# Designing a minibinder against a Bacteroidales TIR domain

A surface that mixes hydrocarbon with charge poses a chemical problem. Covering nonpolar side chains releases water favorably, but covering a charged group strips away water that the binder must somehow replace. The target here, a TIR domain-containing protein from Bacteroidales, presented such a surface to a helical minibinder of 94 residues.

Target sequence: MEYFSEAHFRAITNRMSLYEQRTYSDNYQGLPMNEQFDIFLSYNISDSDVVKGIFYALSNMGFKVYLDCIVDANMKRNETDKNTAKRIQQRLKNSKSLIYAQSPDAGKSNWMPWELGVVDGHTGKCMIMPVTKDAKPVSPRREYLLLYPYIMPYGIREEMRVFTEQYSIYGEDINSYIRK

Starting binder sequence: MSLFEIIYLMFGDDEEFMKYYYALRATDDSDEKLEVFKEMYESYANSGGDEADQRELLAIANQIRNSDDEDERQMLMGQFMSVYVKAYKALKAQ

Predicted complex (target, then binder):
């Protein structure tokens, strides 16, 4: 079993036509603050094509996904800390779940179980999706990942499945998991 | 948006929480983090926090102290923070 690679998600973005990408962006522009989301997508990944690829993959599965650089693209340019905080608090409140996508390869570990615990304690249903620069076997840090549900590719088609201590071998369908 | 950015936006105006959060970020040593968790537990208890949550927080802190496995310690620290944040929010809502 291997982690998702950045190349996997970048390829999803690259296969999207400019028209398809614009259609996604147009569908998410100007959403009201009470808009409901299935997934709040959090990330520590610098390549925007990778992050967008994750967004497209999840959206193509039928999930309503919050991604700050698509849904609230204007927020970072001109808002005060209080207005930004209220906006993000509302988006989190209106999301059924949170996926944290980040590289387990990062030299400075920005993924720490105690920090994800802060967000999990505030929001509930948190999941981790490890994304590596190159496809890699599941790392020796798998025990960390078993604290939180983690999303891995399964089978030849690289289906997203949620792995927990209870479903550690085959995982669980992500639609079934998020919608419980 | 990163976890730090989310946490700062959620709690940045809460001076007590941010004091603990920055203290935890300032060290890589799990024994030093445990001392911060003990302080967080004591503050929660002294503020009249829910007794079941107090017992759970203390139990997790004791499990961290008694573990020689750093991976297990990191797991328990995540569990402590999840319980603490839920409990802390409930206390503030009273």
């Amino acid at each position: 079993m291997e982690y998702f690679s950045e190349a996997h998600f970048r390829a999803i973005t690259n296969r999207m036509s400019l028209y398809e990408q614009r259609t996604y962006s147009d569908n998410y522009q100007g959403l009201p603050m009470n808009e409901q989301f299935d997934i709040f997508l959090s990330y520590n990944i610098s390549d925007s094509d990778v992050v967008k690829g994750i967004f497209y993959a999840l959206s193509n599965m039928g999930f309503k996904v919050y991604l700050d650089c698509i849904v609230d693209a204007n927020m970072k340019r001109n808002e005060t800390d209080k207005n930004t905080a209220k906006r993000i608090q509302q988006r989190l409140k209106n999301s059924k779940s949170l996926i944290y996508a980040q590289s387990p390869d990062a030299g400075k570990s920005n993924w720490m179980p105690w920090e994800l615990g802060v967000v999990d304690g505030h929001t509930g249903k948190c999941m981790i999706m490890p994304v590596t620069k190159d496809a890699k076997p599941v790392s020796p840090r798998r025990e960390y990942l078993l604290l939180y549900p983690y999303i891995m590719p399964y089978g030849i088609r690289e289906e997203m499945r949620v792995f927990t201590e209870q479903y550690s071998i085959y995982g669980e369908d992500i639609n079934s998991y998020i919608r419980k | 948006m990163s976890l730090f950015e989310i946490i700062y936006l959620m709690f940045g105006d809460d001076e007590e929480f941010m004091k603990y959060y920055y203290a935890l970020r300032a060290t890589d040593d799990s024994d030093e983090k445990l001392e911060v968790f003990k302080e967080m537990y004591e503050s929660y208890a002294n503020s009249g926090g829910d007794e079941a949550d107090q017992r759970e927080l203390l139990a997790i802190a004791n499990q961290i102290r008694n573990s020689d496995d750093e991976d297990e310690r990191q797991m328990l620290m995540g569990q402590f923070m999840s319980v603490y944040v839920k409990a802390y929010k409930a206390l503030k809502a009273q």

Nothing was measured in a laboratory, and every structure and effect came from computational prediction. Each mutant was compared with the parent sequence, the best design up to that point, and its replacements were discarded unless stated otherwise.

## The binder's N-terminus and second helix

The first mutant changed methionine 1 to isoleucine and leucine 3 to phenylalanine, and was predicted to diminish binding. At the binder's tip, Ile1 kept backbone hydrogen bonds to target Ser42 and Tyr43 but lost the one to Asp68. In helix 1, Leu3 had rested against target Tyr100 and Leu116, and Phe3 also reached Trp111, Glu115 and Val119. Wider contact did not make a better interface, although neither replacement could be blamed alone.

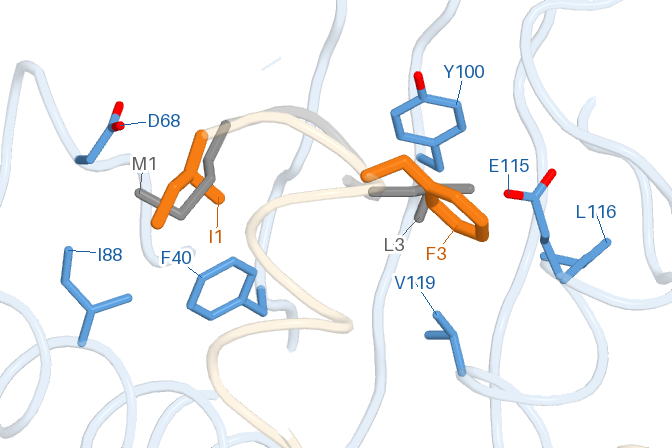
Methionine 1 to isoleucine and leucine 3 to phenylalanine, with old side chains in gray, new ones in orange, and target residues including Asp68, Tyr100 and Leu116 in blue. Here and below, any dashes link polar atoms that lie close in one sampled model; the text follows the consensus of the predictions, so the two can differ.

Changing tyrosine 21 to phenylalanine together with glutamine 79 to leucine was predicted to boost binding. In helix 2, Tyr21 had lain against target Trp114 and Glu115 and hydrogen-bonded to the latter. Phe21 kept both contacts without that bond, which may have done little to repay the cost of dehydrating a hydroxyl. In helix 5, Gln79 had grazed target Leu147, while Leu79 found no consistent partner. The credit could not be divided, and both replacements entered the parent sequence.

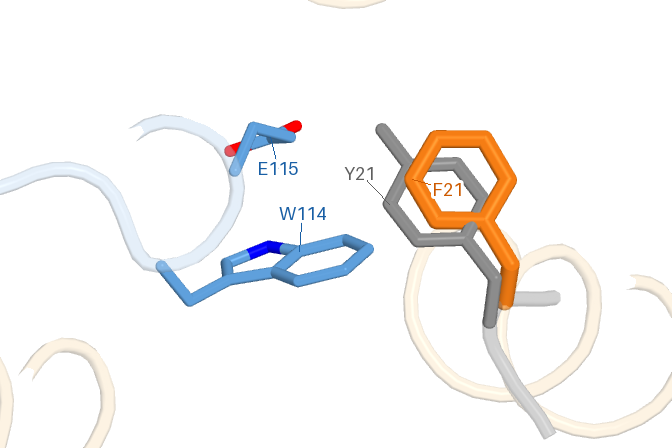
Tyrosine 21 to phenylalanine, beside target Trp114 and Glu115.

## The target helix from Trp114 to His122

Replacing lysine 89 with threonine was predicted to diminish binding. From helix 5, Lys89 had leaned on target His122 and hydrogen-bonded to both its backbone and its side chain. Thr89 hardly reached that residue, suggesting that the position needed length as well as a hydrogen-bond donor.

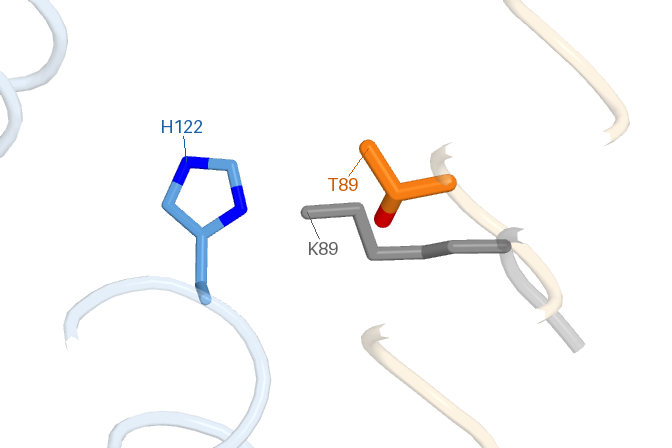
Lysine 89 to threonine, beside target His122.

Predicted binding also diminished on changing serine 82 to threonine. Ser82, in helix 5, had sat against target Gly117 and hydrogen-bonded to Asp120. Thr82 bonded to the Gly117 backbone but merely touched Asp120. Threonine branches close to the main chain, so its extra methyl may have forced a less favorable fit.

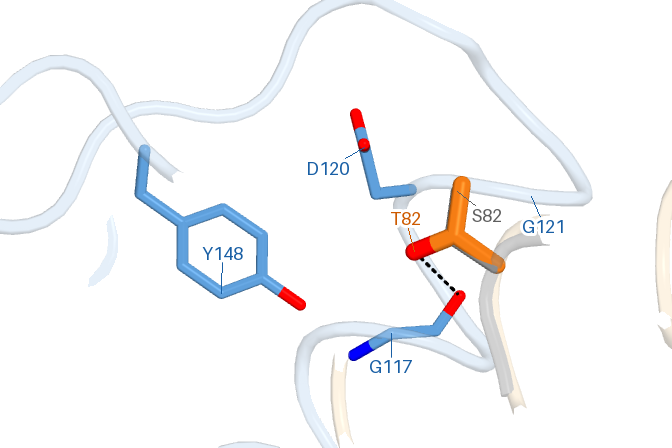
Serine 82 to threonine, with target Gly117, Asp120, Gly121 and Tyr148.

The next mutant, isoleucine 6 to phenylalanine, was predicted to diminish binding. Ile6 in helix 1 had contacted target Phe40 and Val119. The ring kept Val119 but exchanged Phe40 for Leu92 and His122, while binder Leu9 lost its hold on target Ile88 and Gln89. The added bulk probably disturbed the seating of the helix.

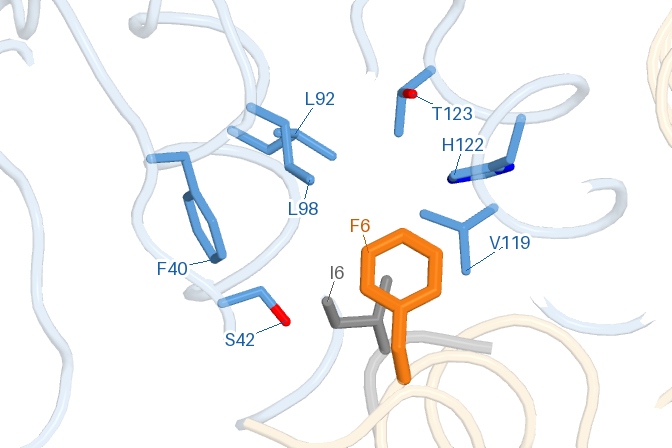
Isoleucine 6 to phenylalanine, among target Phe40, Leu92, Val119 and His122.

Converting methionine 77 to glycine was predicted to diminish binding. Both residues only skimmed target Trp114, so direct contacts explained little. Glycine favors a flexible backbone, and it may have loosened helix 5 or the binder's own packing.

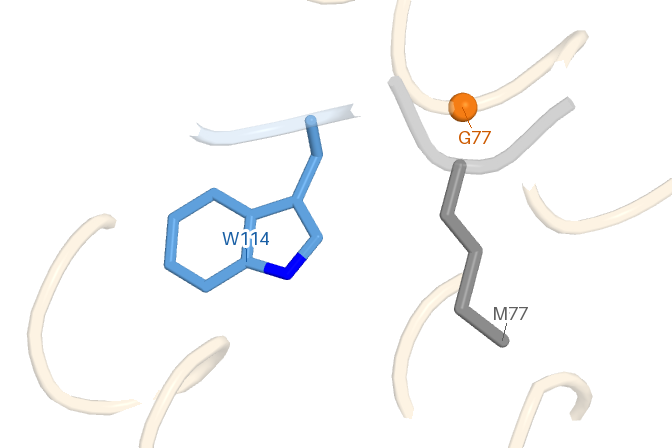
Methionine 77 to glycine, near target Trp114.

A double replacement, tyrosine 8 to lysine and methionine 81 to lysine, was predicted to diminish binding sharply. Tyr8 in helix 1 had lacked a stable partner, whereas Lys8 formed a salt bridge with target Glu79. Met81 in helix 5 had covered target Trp114, Gly117 and Val118, but Lys81 retained only Trp114, and the binder shifted on the target. Placing a charge on this nonpolar patch was a plausible cause, though it was not tested separately.

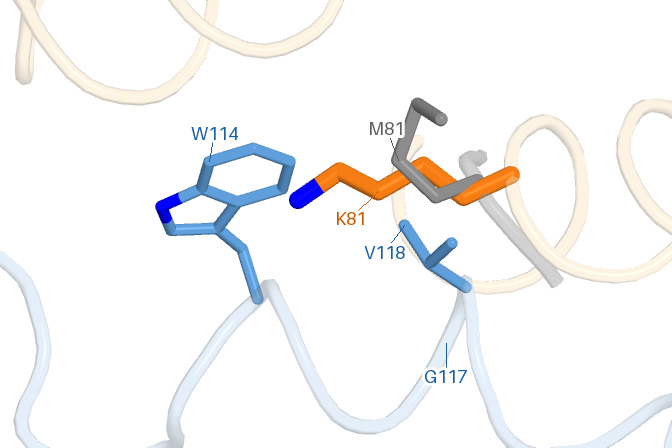
Methionine 81 to lysine, with target Trp114, Gly117 and Val118.

## Along the binder's first helix

Pairing serine 2 to isoleucine with isoleucine 7 to alanine greatly diminished predicted binding. In the N-terminal loop, Ser2 had brushed target Ser42 and Tyr43, and Ile2 met Asn44 instead. Ile7 had spanned target Glu115, Val118 and Val119, whereas Ala7 reached only Val118. Lost nonpolar coverage offered a likely explanation, but Ile2 could also have contributed.

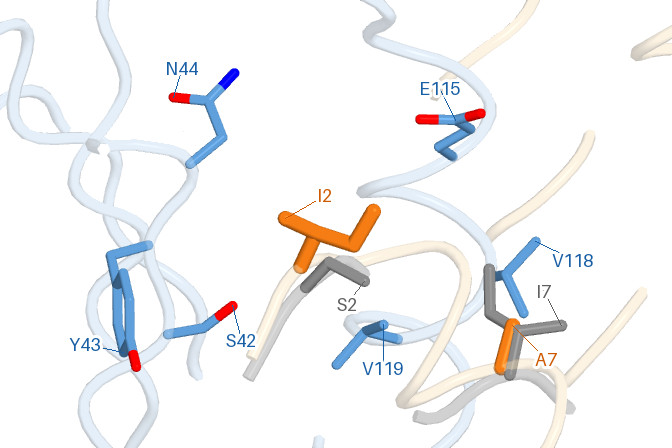
Serine 2 to isoleucine and isoleucine 7 to alanine, with target residues including Asn44, Glu115, Val118 and Val119.

The single replacement of leucine 9 to alanine was predicted to boost binding. Ala9 preserved leucine's contacts with target Ala85 and Ile88 and its backbone hydrogen bond to Gln89. Nearby, binder Met1 gained contact with target Phe40 and Asp68, and binder Leu3 with target Pro113. A small, helix-favoring residue may have let this end of the binder settle more snugly. Ala9 joined the parent sequence.

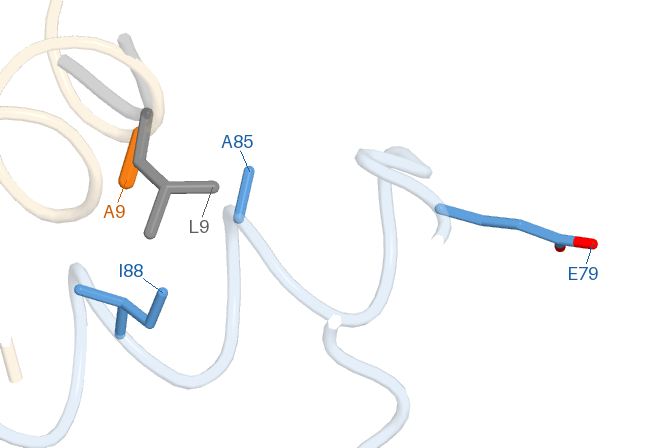
Leucine 9 to alanine, with target Glu79, Ala85 and Ile88.

## Around target Trp114 and Glu115

Changing arginine 25 to isoleucine was predicted to diminish binding. Arg25 in helix 2 had done two jobs, lying against target Trp114 and forming a salt bridge with Glu115. Ile25 did only the first, so the charge pairing appeared to matter.

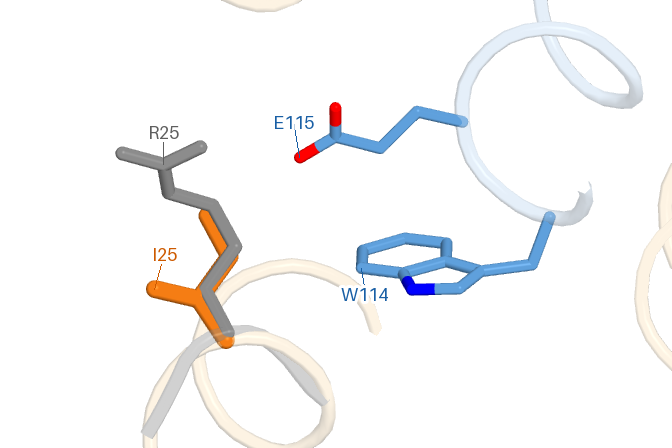
Arginine 25 to isoleucine, beside target Trp114 and Glu115.

For the mutant combining alanine 9 to leucine with lysine 33 to aspartate, predicted binding diminished steeply. Leu9 added a contact with target Thr84, but the contacts that binder Met1 and Leu3 had gained alongside Ala9 disappeared. In helix 3, Lys33 had lightly touched target Trp114, and Asp33 made no lasting contact. The drop exceeded the earlier gain from Ala9, hinting that aspartate carried its own cost, perhaps through charge reversal or a less stable helix.

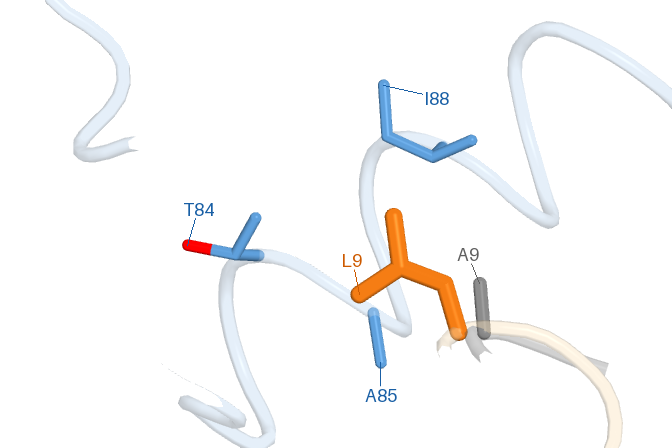
Alanine 9 to leucine, with target Thr84, Ala85 and Ile88.

Together, methionine 77 to isoleucine and serine 82 to arginine left predicted binding essentially unchanged. Ile77 met target Trp114 more fully than methionine had. Arg82 kept serine's contact with target Gly117, and added a salt bridge to Asp120 and a hydrogen bond to the Leu147 backbone. However, binder Asp69, Asp71 and Glu72 all lost interactions with target Tyr144, so gains and losses may have cancelled. The parent sequence was retained.

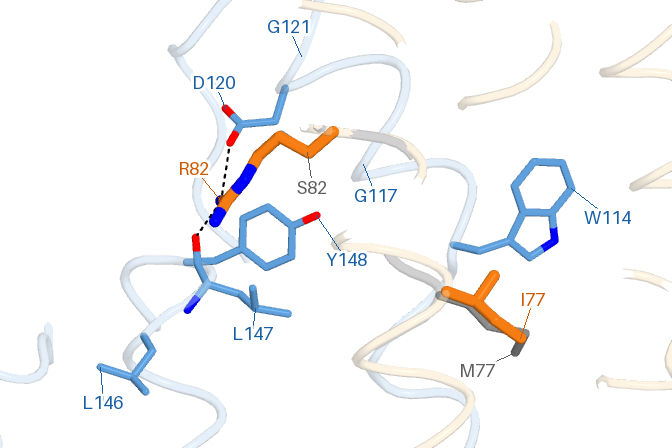
Methionine 77 to isoleucine and serine 82 to arginine, with target residues including Trp114, Gly117, Asp120 and Leu147.

Switching leucine 24 to tyrosine was predicted to diminish binding. Either side chain reached target Trp114 from helix 2, but the mutant lost the contact from binder Phe21 to target Glu115 and the hydrogen bond from binder Asp69 to target Tyr144. The larger ring may have nudged its neighbors without finding any new partner.

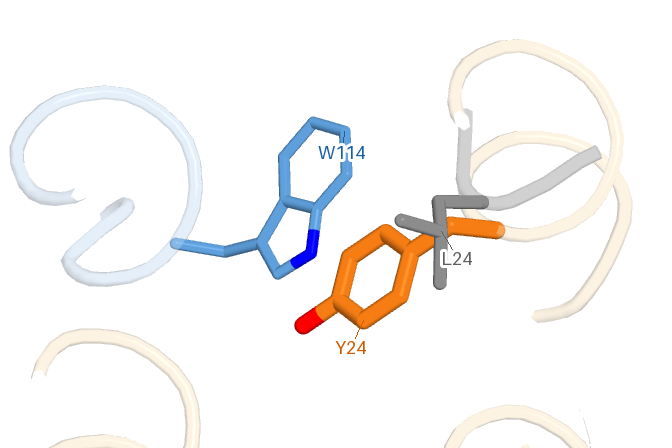
Leucine 24 to tyrosine, beside target Trp114.

## The target's valine pair and the interface rim

The replacement of isoleucine 7 to arginine was predicted to diminish binding severely. Where Ile7 had fitted against target Glu115, Val118 and Val119, Arg7 made only glancing contact with Val118 and formed no salt bridge to the glutamate. Like the earlier alanine mutant, this suggested that the site needed a substantial nonpolar side chain.

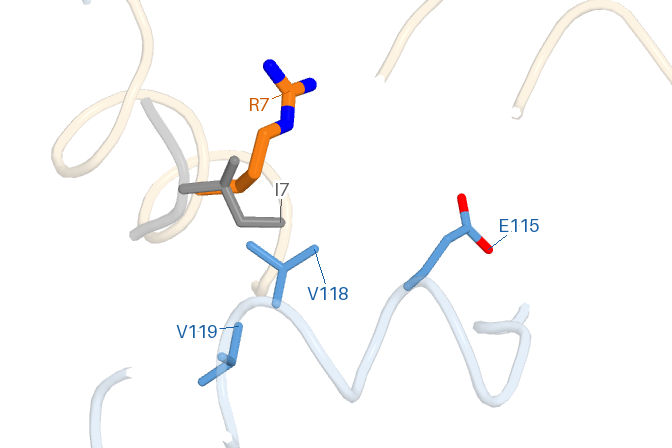
Isoleucine 7 to arginine, with target Glu115, Val118 and Val119.

Changing methionine 10 to isoleucine had no appreciable effect on predicted binding. Met10 in helix 1 had touched target Val119 and His122, and Ile10 kept only His122. The Val119 contact seemed dispensable, perhaps because binder Ile6 and Ile7 also covered that residue. Methionine stayed in the parent sequence.

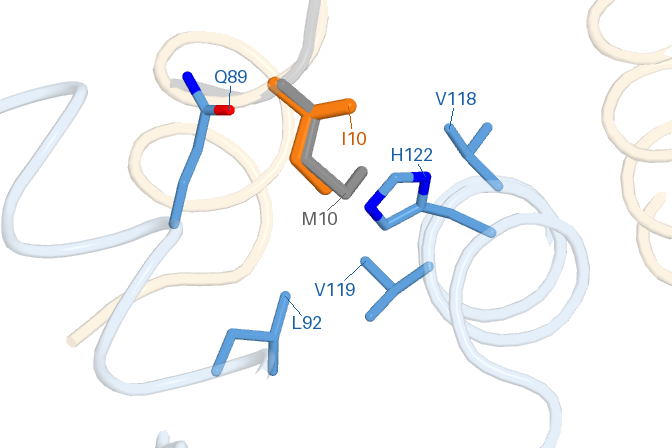
Methionine 10 to isoleucine, with target residues including Leu92, Val119 and His122.

Predicted binding held about level when glutamine 74 was changed to histidine. At this rim position in helix 5, both side chains scarcely reached target Met112, leaving little to gain or lose. The replacement was not kept.

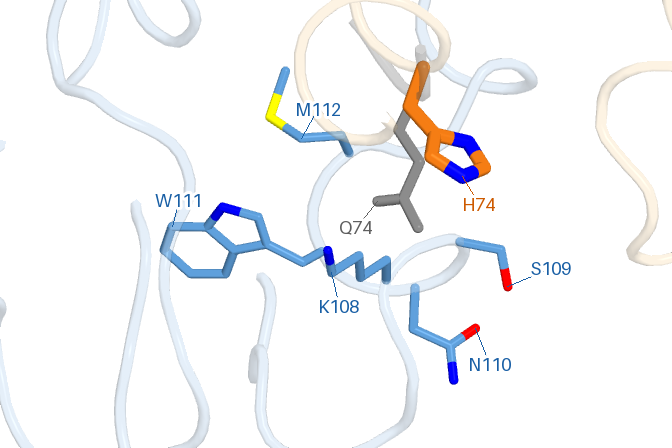
Glutamine 74 to histidine, near target residues Lys108 through Met112.

## The interface as a whole

The best design carried tyrosine 21 to phenylalanine, glutamine 79 to leucine and leucine 9 to alanine. Together they were predicted to boost binding greatly over the start, and the interface was modelled with confidence. In this complex, binder Leu79 rested against target Leu147.

Final binder sequence: MSLFEIIYAMFGDDEEFMKYFYALRATDDSDEKLEVFKEMYESYANSGGDEADQRELLAIANQIRNSDDEDERQMLMGLFMSVYVKAYKALKAQ

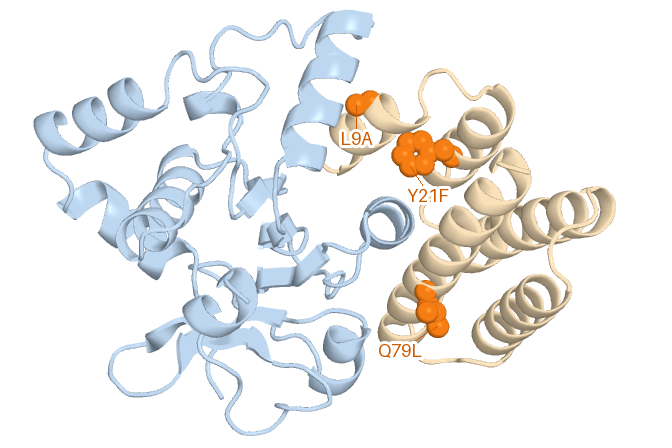
The whole final complex, with the target in pale blue, the binder in pale orange, and side chains that differ from the start as orange spheres.

The predictions favored a binder that covered the target helix around Trp114, Val118 and Val119 with well-fitted nonpolar side chains. Ile7 had the clearest support, accompanied by Ile6, Leu24 and, on evidence from double mutants, Phe21 and Met81. At binder position 9, facing target Ala85 and Ile88, small alanine was preferred to leucine. Around this core, the models favored long polar side chains that reached specific partners: binder Arg25 for target Glu115, and binder Lys89 for target His122. Binder positions 10 and 74 each tolerated the alternative tried.

The predictions argued against charge at binder position 7 and probably 81, aromatic bulk at 6 and 24, threonine at 82 or 89, glycine at 77, and possibly aspartate at 33. Overall, they favored side chains sized to the target's nonpolar surface, with polar groups placed where they could meet a partner.